A binder for this site on a bacterial CRP-like cAMP-activated global transcriptional regulator faces two kinds of chemistry. Hydrophobic side chains gather where the target's strands meet its helices, and acidic and basic groups lie close by. The problem is to cover the greasy surface without stripping water from charges that then find no partner.

The target sequence: MSLVKLRKGQSLFKEGDDGDHLYVIASGKVKLGTKSPDGRENLLMILGPGDMFGELSLFDSGPRTATATAVTDSKLLSLGQNKVIPWVREHPEVSLQLLSRLASRLRRTNEVVGDLVFSDVPGRVAKALIDLGVKFGEQKPEGLHVSHDLTQEELAQLVGASRETVNKALADFAQRGWIRLGASSGSSATPIALRACFPDSPQI

The starting nanobody: QVQLQESGGGLVQAGGSLRLSCVASGRISNPLFMVWFRQAPGKERKFVAAIVLGLTAAAESVKGRFTISRDNAKNTVHLQMNSLKPEDTAVYYCHSSFDFLQVSYWGKGTQVTVSS

A model of the two together, with the target as the first chain:
Amino acid sequence: MSLVKLRKGQSLFKEGDDGDHLYVIASGKVKLGTKSPDGRENLLMILGPGDMFGELSLFDSGPRTATATAVTDSKLLSLGQNKVIPWVREHPEVSLQLLSRLASRLRRTNEVVGDLVFSDVPGRVAKALIDLGVKFGEQKPEGLHVSHDLTQEELAQLVGASRETVNKALADFAQRGWIRLGASSGSSATPIALRACFPDSPQI
Amino acid sequence: QVQLQESGGGLVQAGGSLRLSCVASGRISNPLFMVWFRQAPGKERKFVAAIVLGLTAAAESVKGRFTISRDNAKNTVHLQMNSLKPEDTAVYYCHSSFDFLQVSYWGKGTQVTVSS
């Protein structure tokens, strides 16, 4: 297992590449995204420390299904399939844990499909903020503080809507007192503080 | 829901050894990915060592001195720290992610102090 360093904005691999390694994030954040033939970009997920990705090419022998790009300076652990596959075969209990991860991924995909069918853009923005808060949030006296490190364009790509529509939803949430937007600085992501008044599910 | 508890920290003279433990409890199966981080006063958390699918890696600054291992029977991960130096002084945290939604779990940390 080897250590890989990425600078912010650096691509680890691109959609369509051959792949025979999986990665685990030791520090930083990585985004997984796709690009339609007409150039539209979409973010599938944002990954942080302890997260594993790139495993699909090891198990189905297919090409990379997404482009992996560093959102921040990052350090990754790289494992080749020549180490992973024999190890999994020697430890059958690990297969149950891998199946559990795949089941969780399928649940997430089902949620995304449901959101596209039943949720409007404000609802998808609220869901995205809650998910980022669960994953990257830090509890503070004023509420759950979320430093997601995404640009506004990247947040829009994660939600699946235009920047303008996402910004309108964020402004509305801030006006309602559900969130508090931090000051932006340079190319850094805008911090968001979520208030405890969000319900269990989006109510927008 | 899921808790990680570090133990084994303390005060030790330079050149000494400590063994840290991280025990996972709650509704989790044995985690595939366990990572040790450390945070010195006024510094950001830094990667120390990881165990992933039984394979291990360590930061260059601790390579050859620190060894990570797993006891699957006790759902415990250990960090054996040898040849300790004053710059190893920090709060040591274990960290894991157990599902696809990438919900991260951190322990409360254990203090390691290395006197010169």

Numbering runs sequentially along each chain and follows no antibody scheme. All structures and effects here come from comparing computed models, not from measurements. Each variant is built on the template, the best design so far.

## Variant 1: L53V and G54M

With L53V and G54M together in CDR2, predicted affinity decreases. In the template, the binder's L53 rests against target V84 and W87 and makes a backbone hydrogen bond to W87, which G54 only grazes. The variant has no reliable modelled pose, so contacts cannot explain the loss or assign it to either substitution. Both are dropped.

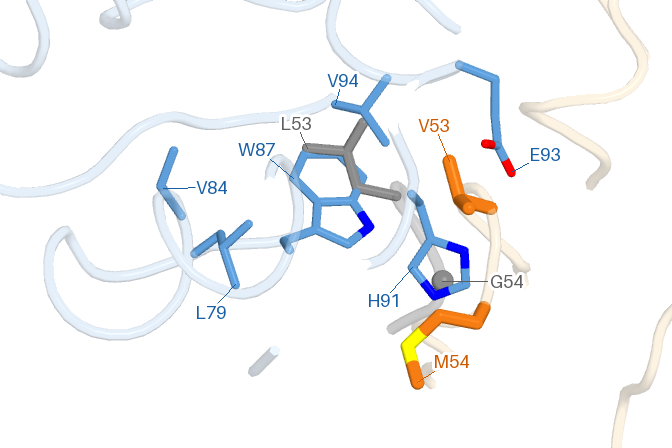
L53V and G54M, with old side chains in gray, new ones in orange, and target residues including V84, W87 and V94 in blue. In every panel, a dashed line is a polar contact in that particular model; the discussion ignores those that don't recur across predictions.

## Variant 2: L53I and L101Y

Pairing L53I with L101Y in CDR3 leaves predicted affinity about the same. Isoleucine keeps target W87 and trades V84 for V94, one hydrophobic neighbour for another. The tyrosine hardly reaches target R108, where leucine had packed, while the binder's S97 gains a backbone hydrogen bond to target R101. The template stands.

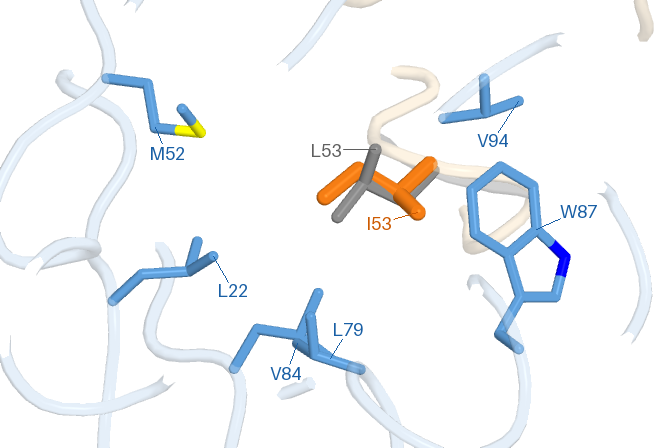
L53I among target residues including V84, W87 and V94.

## Variant 3: P31L and L53V

P31L in CDR1, combined with L53V, makes little difference to predicted affinity. Proline and leucine alike merely brush target Q97. The shorter V53 holds target W87 but loses V84, perhaps offset by new contacts from the binder's F37 and S97. Neither substitution is kept, but valine's being tolerated here casts suspicion on G54M in the first variant.

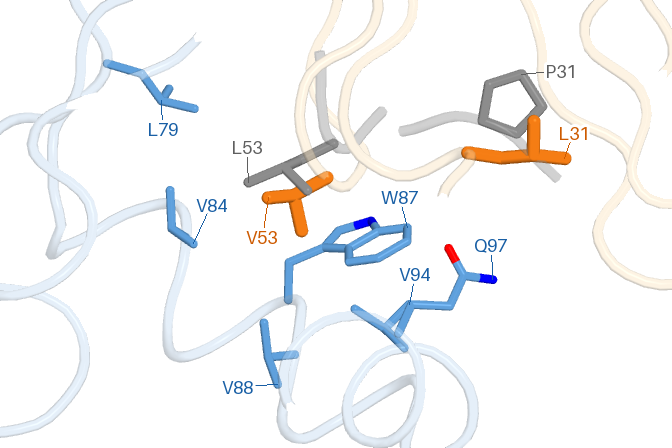
P31L and L53V near target V84, W87 and Q97.

## Variant 4: L32I and L53D

Predicted affinity decreases when L32I in CDR1 accompanies L53D, and the pair is discarded. The template's L32 lies against target V94, Q97 and L98, and L53 against V84 and W87. No dependable pose emerges for comparison. Burying aspartate's charge in such oily surroundings is a plausible cost, though L32I may contribute.

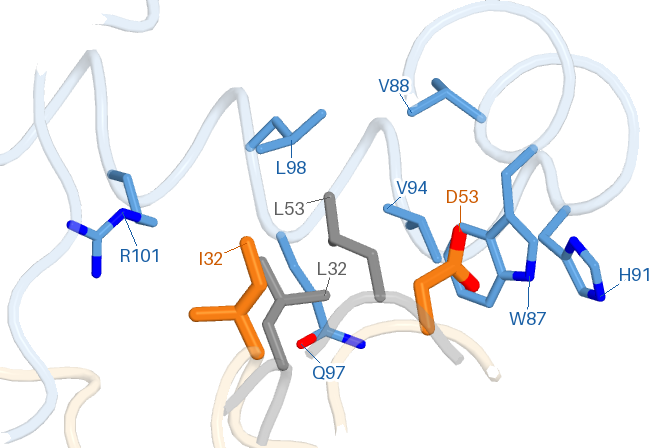
L32I and L53D laid onto the earlier design's pose, near target W87, V94, Q97 and L98.

## Variant 5: L53F

On its own, L53F increases predicted affinity greatly. Phenylalanine preserves leucine's contacts with target V84 and W87, including the backbone hydrogen bond, and also reaches L22, L79, V88 and L98. The larger ring appears to fill a hydrophobic pocket between strands and helices that leucine, isoleucine and valine only partly occupy. This variant becomes the template.

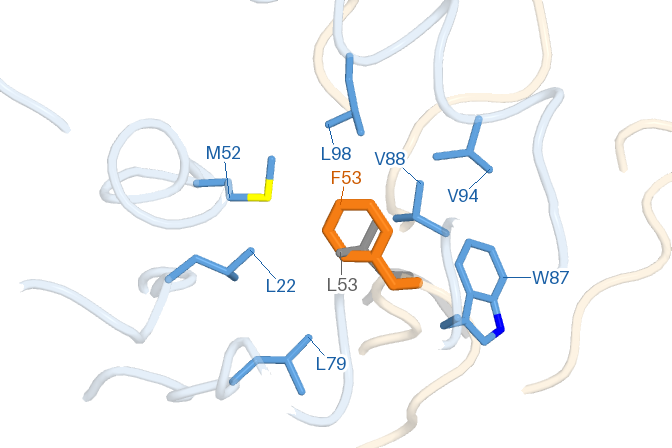
L53F surrounded by target residues including L22, L79, W87, V88 and L98.

## Variant 6: A57P and D99L

After A57P in CDR2 and D99L in CDR3, predicted affinity is essentially unchanged. Proline touches target M1 and L77, as alanine did. Position 99 leaves target R101 for M52, E55, F59 and L98, and the pose shifts. The binder's F100 gains packing while its N30 and L32 lose contacts with target Q97, so gains and losses may cancel. Neither substitution carries forward.

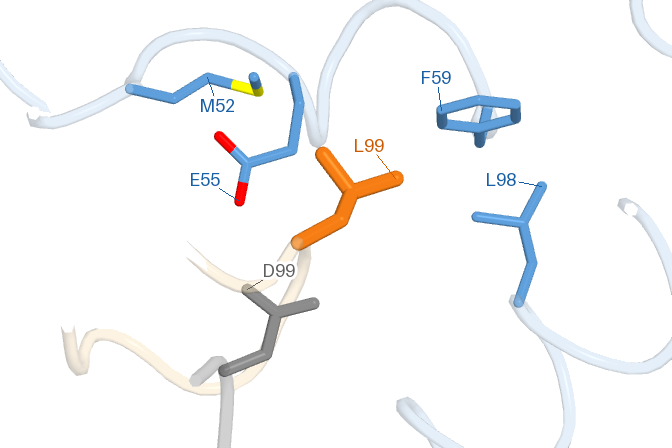
D99L beside target M52, E55, F59 and L98, with the old binder laid onto the new pose.

## Variant 7: F53P and L101F

Introducing F53P and L101F decreases predicted affinity sharply, so the template is retained. The variant cannot be placed with confidence. Proline removes the pocket-filling ring and constrains the backbone, whereas the binder's L101 was only skimming target S104. That makes F53P the likelier cause, although it is not tested alone.

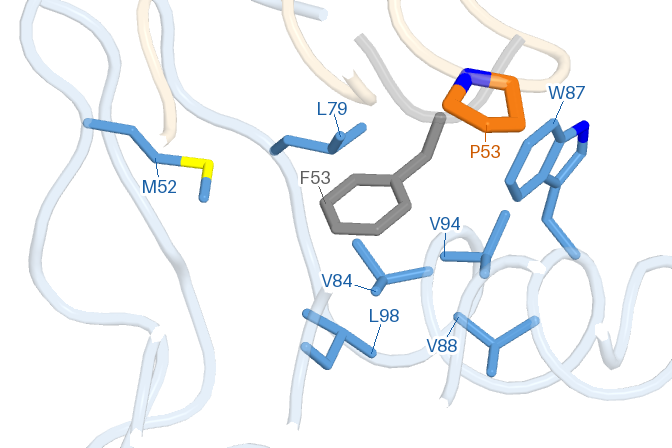
F53P laid onto the earlier design's pose, among target L79, V84, W87, V88 and L98.

## Variant 8: F33L and S97R

F33L in CDR1 and S97R in CDR3 together decrease predicted affinity. Position 33 moves its packing from target M52 to V24. Serine 97 had scarcely touched target R101, while arginine forms a salt bridge with target D51 but also approaches the positive K135. Repulsion may undercut the new ion pair, or the change at 33 may be costly. Both are set aside.

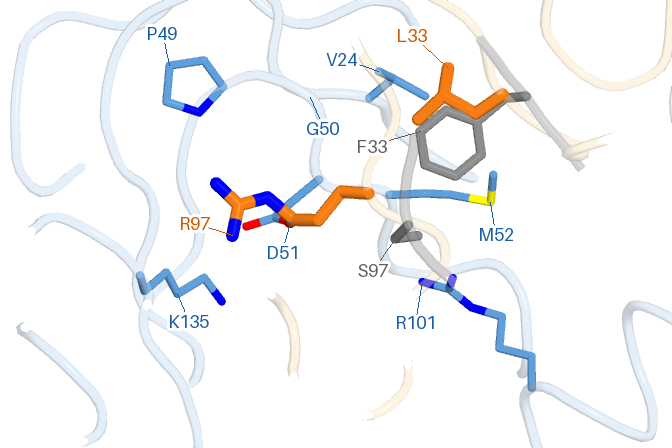
F33L and S97R with target V24, D51, M52 and K135.

## Variant 9: F53L and A57K

Combining F53L with A57K brings a large decrease in predicted affinity. Lysine keeps alanine's contacts with target M1 and L77, but leucine withdraws from target L22, L79, V88 and L98. This mirrors the gain from L53F and suggests that losing the ring accounts for much of the damage. The template keeps F53 and A57.

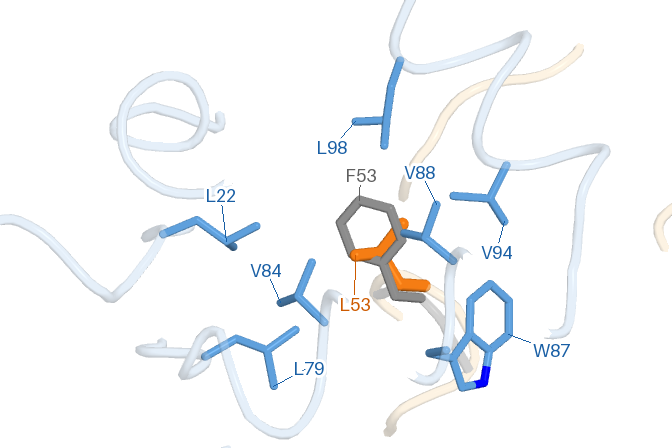
F53L amid target L22, L79, V84, W87, V88 and L98.

## Variant 10: V52L and L55E

Predicted affinity increases with V52L and L55E, both in CDR2. Leucine 52 retains target M1 and V24 and exchanges L79 for L77. The binder's E55 still lies along target L79 and K83 and adds M1. An acid may suit the neighbourhood of that lysine, although no salt bridge appears. The two effects cannot be separated, and both substitutions enter the template.

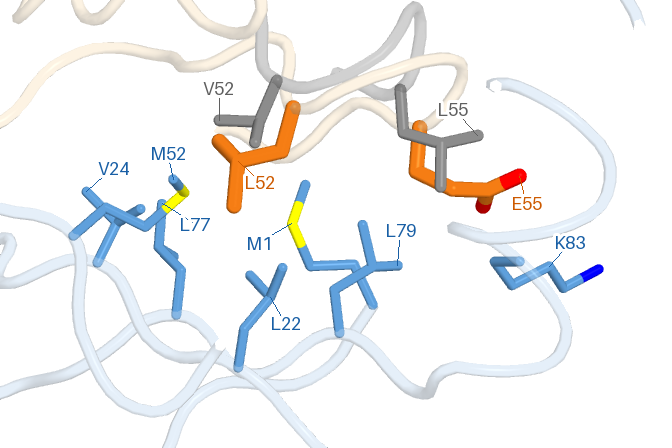
V52L and L55E against target M1, V24, L77, L79 and K83.

## Variant 11: N30I and F33T

The CDR1 substitutions N30I and F33T increase predicted affinity. Isoleucine keeps the backbone hydrogen bond to target Q97 and adds packing against E93 and V94, while the small threonine largely gives up phenylalanine's contacts with target V24 and M52.

Elsewhere, the binder's L32 lets go of target V94 and Q97, but its F98 engages target Q97 and R101, and its F100 meets target M52. The benefit could come from the added hydrophobic surface at 30, from CDR3 settling differently, or both. This is the new template.

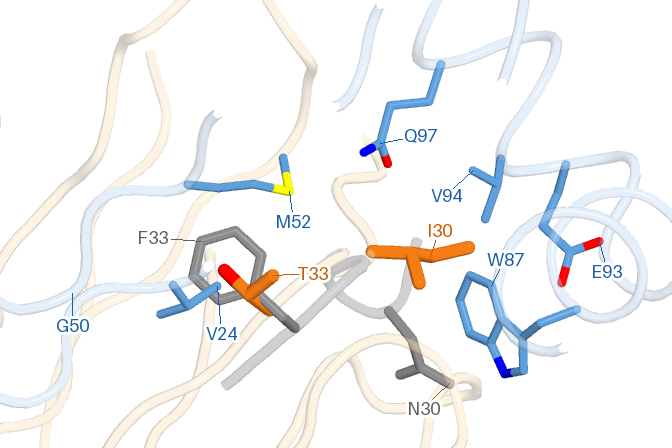
N30I and F33T near target V24, M52, E93, V94 and Q97.

## Variant 12: S97L and D99T

When CDR3 receives S97L and D99T, predicted affinity decreases. Leucine finds target D51 and M52, where serine had no stable partner. Threonine still touches target R101 but cannot reproduce aspartate's salt bridge. Losing that ion pair is a reasonable explanation, as is covering the target's acidic D51 with a nonpolar group. The template stays.

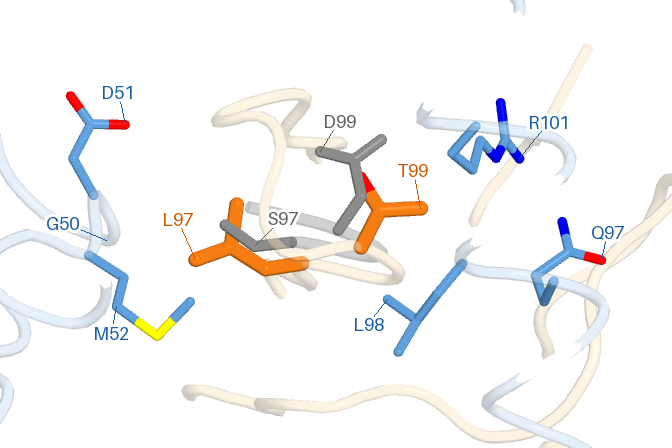
S97L and D99T beside target D51, M52 and R101.

## Variant 13: G54M

G54M alone decreases predicted affinity steeply and is rejected. Methionine presses on target W87, which glycine only grazed, and the binder's E55 gains a salt bridge with target K83. However, the binder's F53 loses target V88, and its framework R70 loses W87. A side chain here seems to unseat its neighbours, through crowding or by restricting a backbone that needs glycine's flexibility.

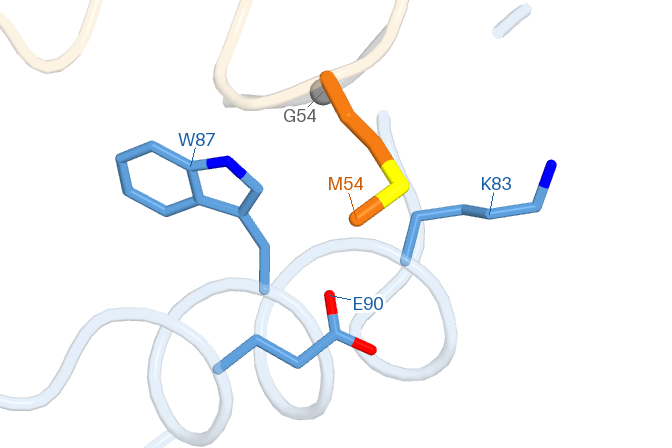
G54M next to target K83, W87 and E90.

## Variant 14: Q102E

Predicted affinity holds roughly level with Q102E in CDR3. Glutamine contacts target M45 and hydrogen bonds to target E55 and the M52 backbone. Glutamate lacks the amide's hydrogen bond donor and only brushes target R105. The contacts do not explain why this costs so little. Q102 remains.

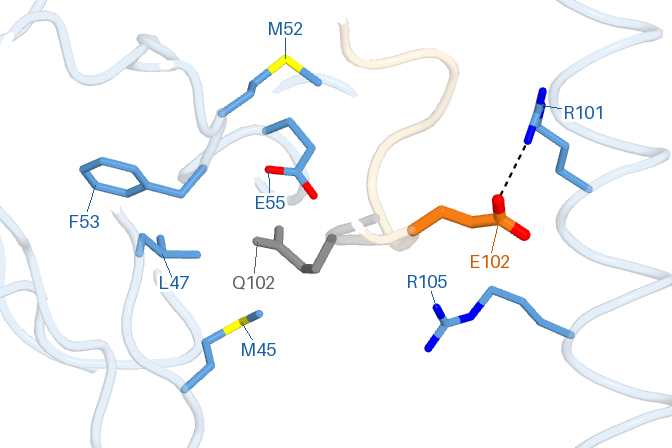
Q102E with target M45, M52, E55 and R105.

## Variant 15: Y105F

Y105F in CDR3 has no appreciable effect on predicted affinity. Removing the hydroxyl eliminates a hydrogen bond to target R101 and leaves the ring without a lasting contact. That bond may be worth little more than the ones water can supply. The template keeps tyrosine.

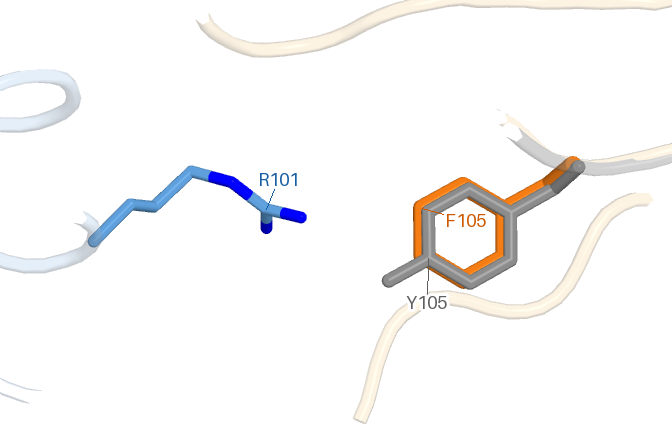
Y105F beside target R101.

## Variant 16: T56R

With T56R in CDR2, predicted affinity stays about where it was. Both side chains make only glancing contact with target M1, so arginine's extra length and charge probably remain in solvent. It is not adopted.

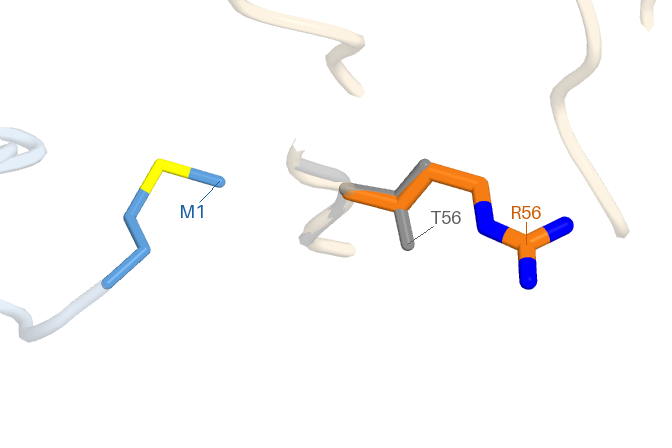
T56R near target M1.

## Variant 17: G54L and A57T

G54L together with A57T decreases predicted affinity greatly, and neither is kept. Threonine adds target L77 to alanine's contact with M1, and leucine leans on target W87, which glycine hardly touched. The binder's F53 loses target M52 and V88, and its R70 again loses W87. The resemblance to G54M points to bulk at 54 as the probable cause.

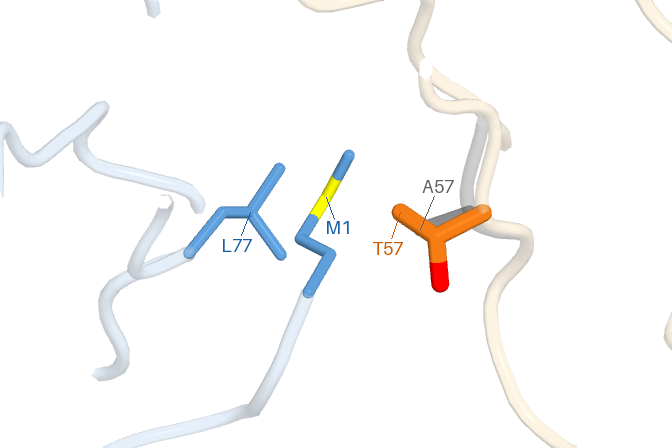
A57T against target M1 and L77.

## The overall best design

Variant 11 is the best design, with predicted affinity far above that of the start. It carries N30I, F33T, V52L, L53F and L55E.

Its sequence: QVQLQESGGGLVQAGGSLRLSCVASGRISIPLTMVWFRQAPGKERKFVAAILFGETAAAESVKGRFTISRDNAKNTVHLQMNSLKPEDTAVYYCHSSFDFLQVSYWGKGTQVTVSS

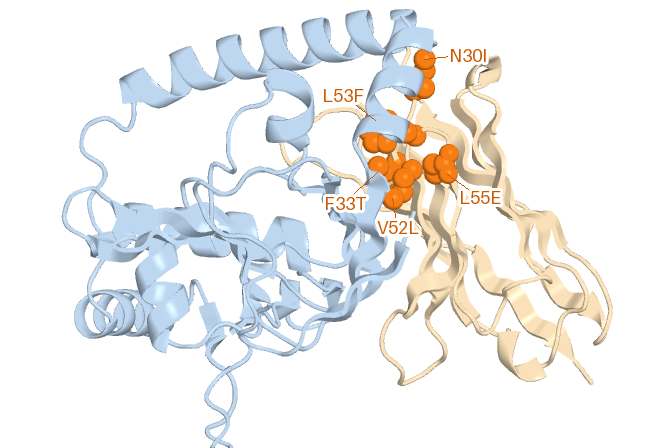
The final complex, with the target in pale blue, the binder in pale orange, and side chains that differ from the start as orange spheres.

## What this target wants

The predictions most clearly favor phenylalanine at binder position 53, filling the hydrophobic pocket around target L22, L79, V84, W87 and V88, with glycine beside it at 54. They also favor leucine at 52 with glutamate at 55, near target V24 and K83 respectively, and hydrophobic isoleucine at 30 with small threonine at 33. Each of these combinations is supported only as a pair.

In the modelled interface, the binder's aromatic F37, F47, F98 and F100 supply further packing, and its acidic D99 pairs with target R101, a bridge that looks worth keeping. Binder positions 56, 102 and 105 tolerate the substitutions tried.

The predictions argue against shrinking the ring at 53 or adding bulk at 54. More tentatively, they disfavor an acid at 53 and large side chains at 97, near target D51 and K135. Extra contacts are not expected to help if they loosen the fit of the binder's F53.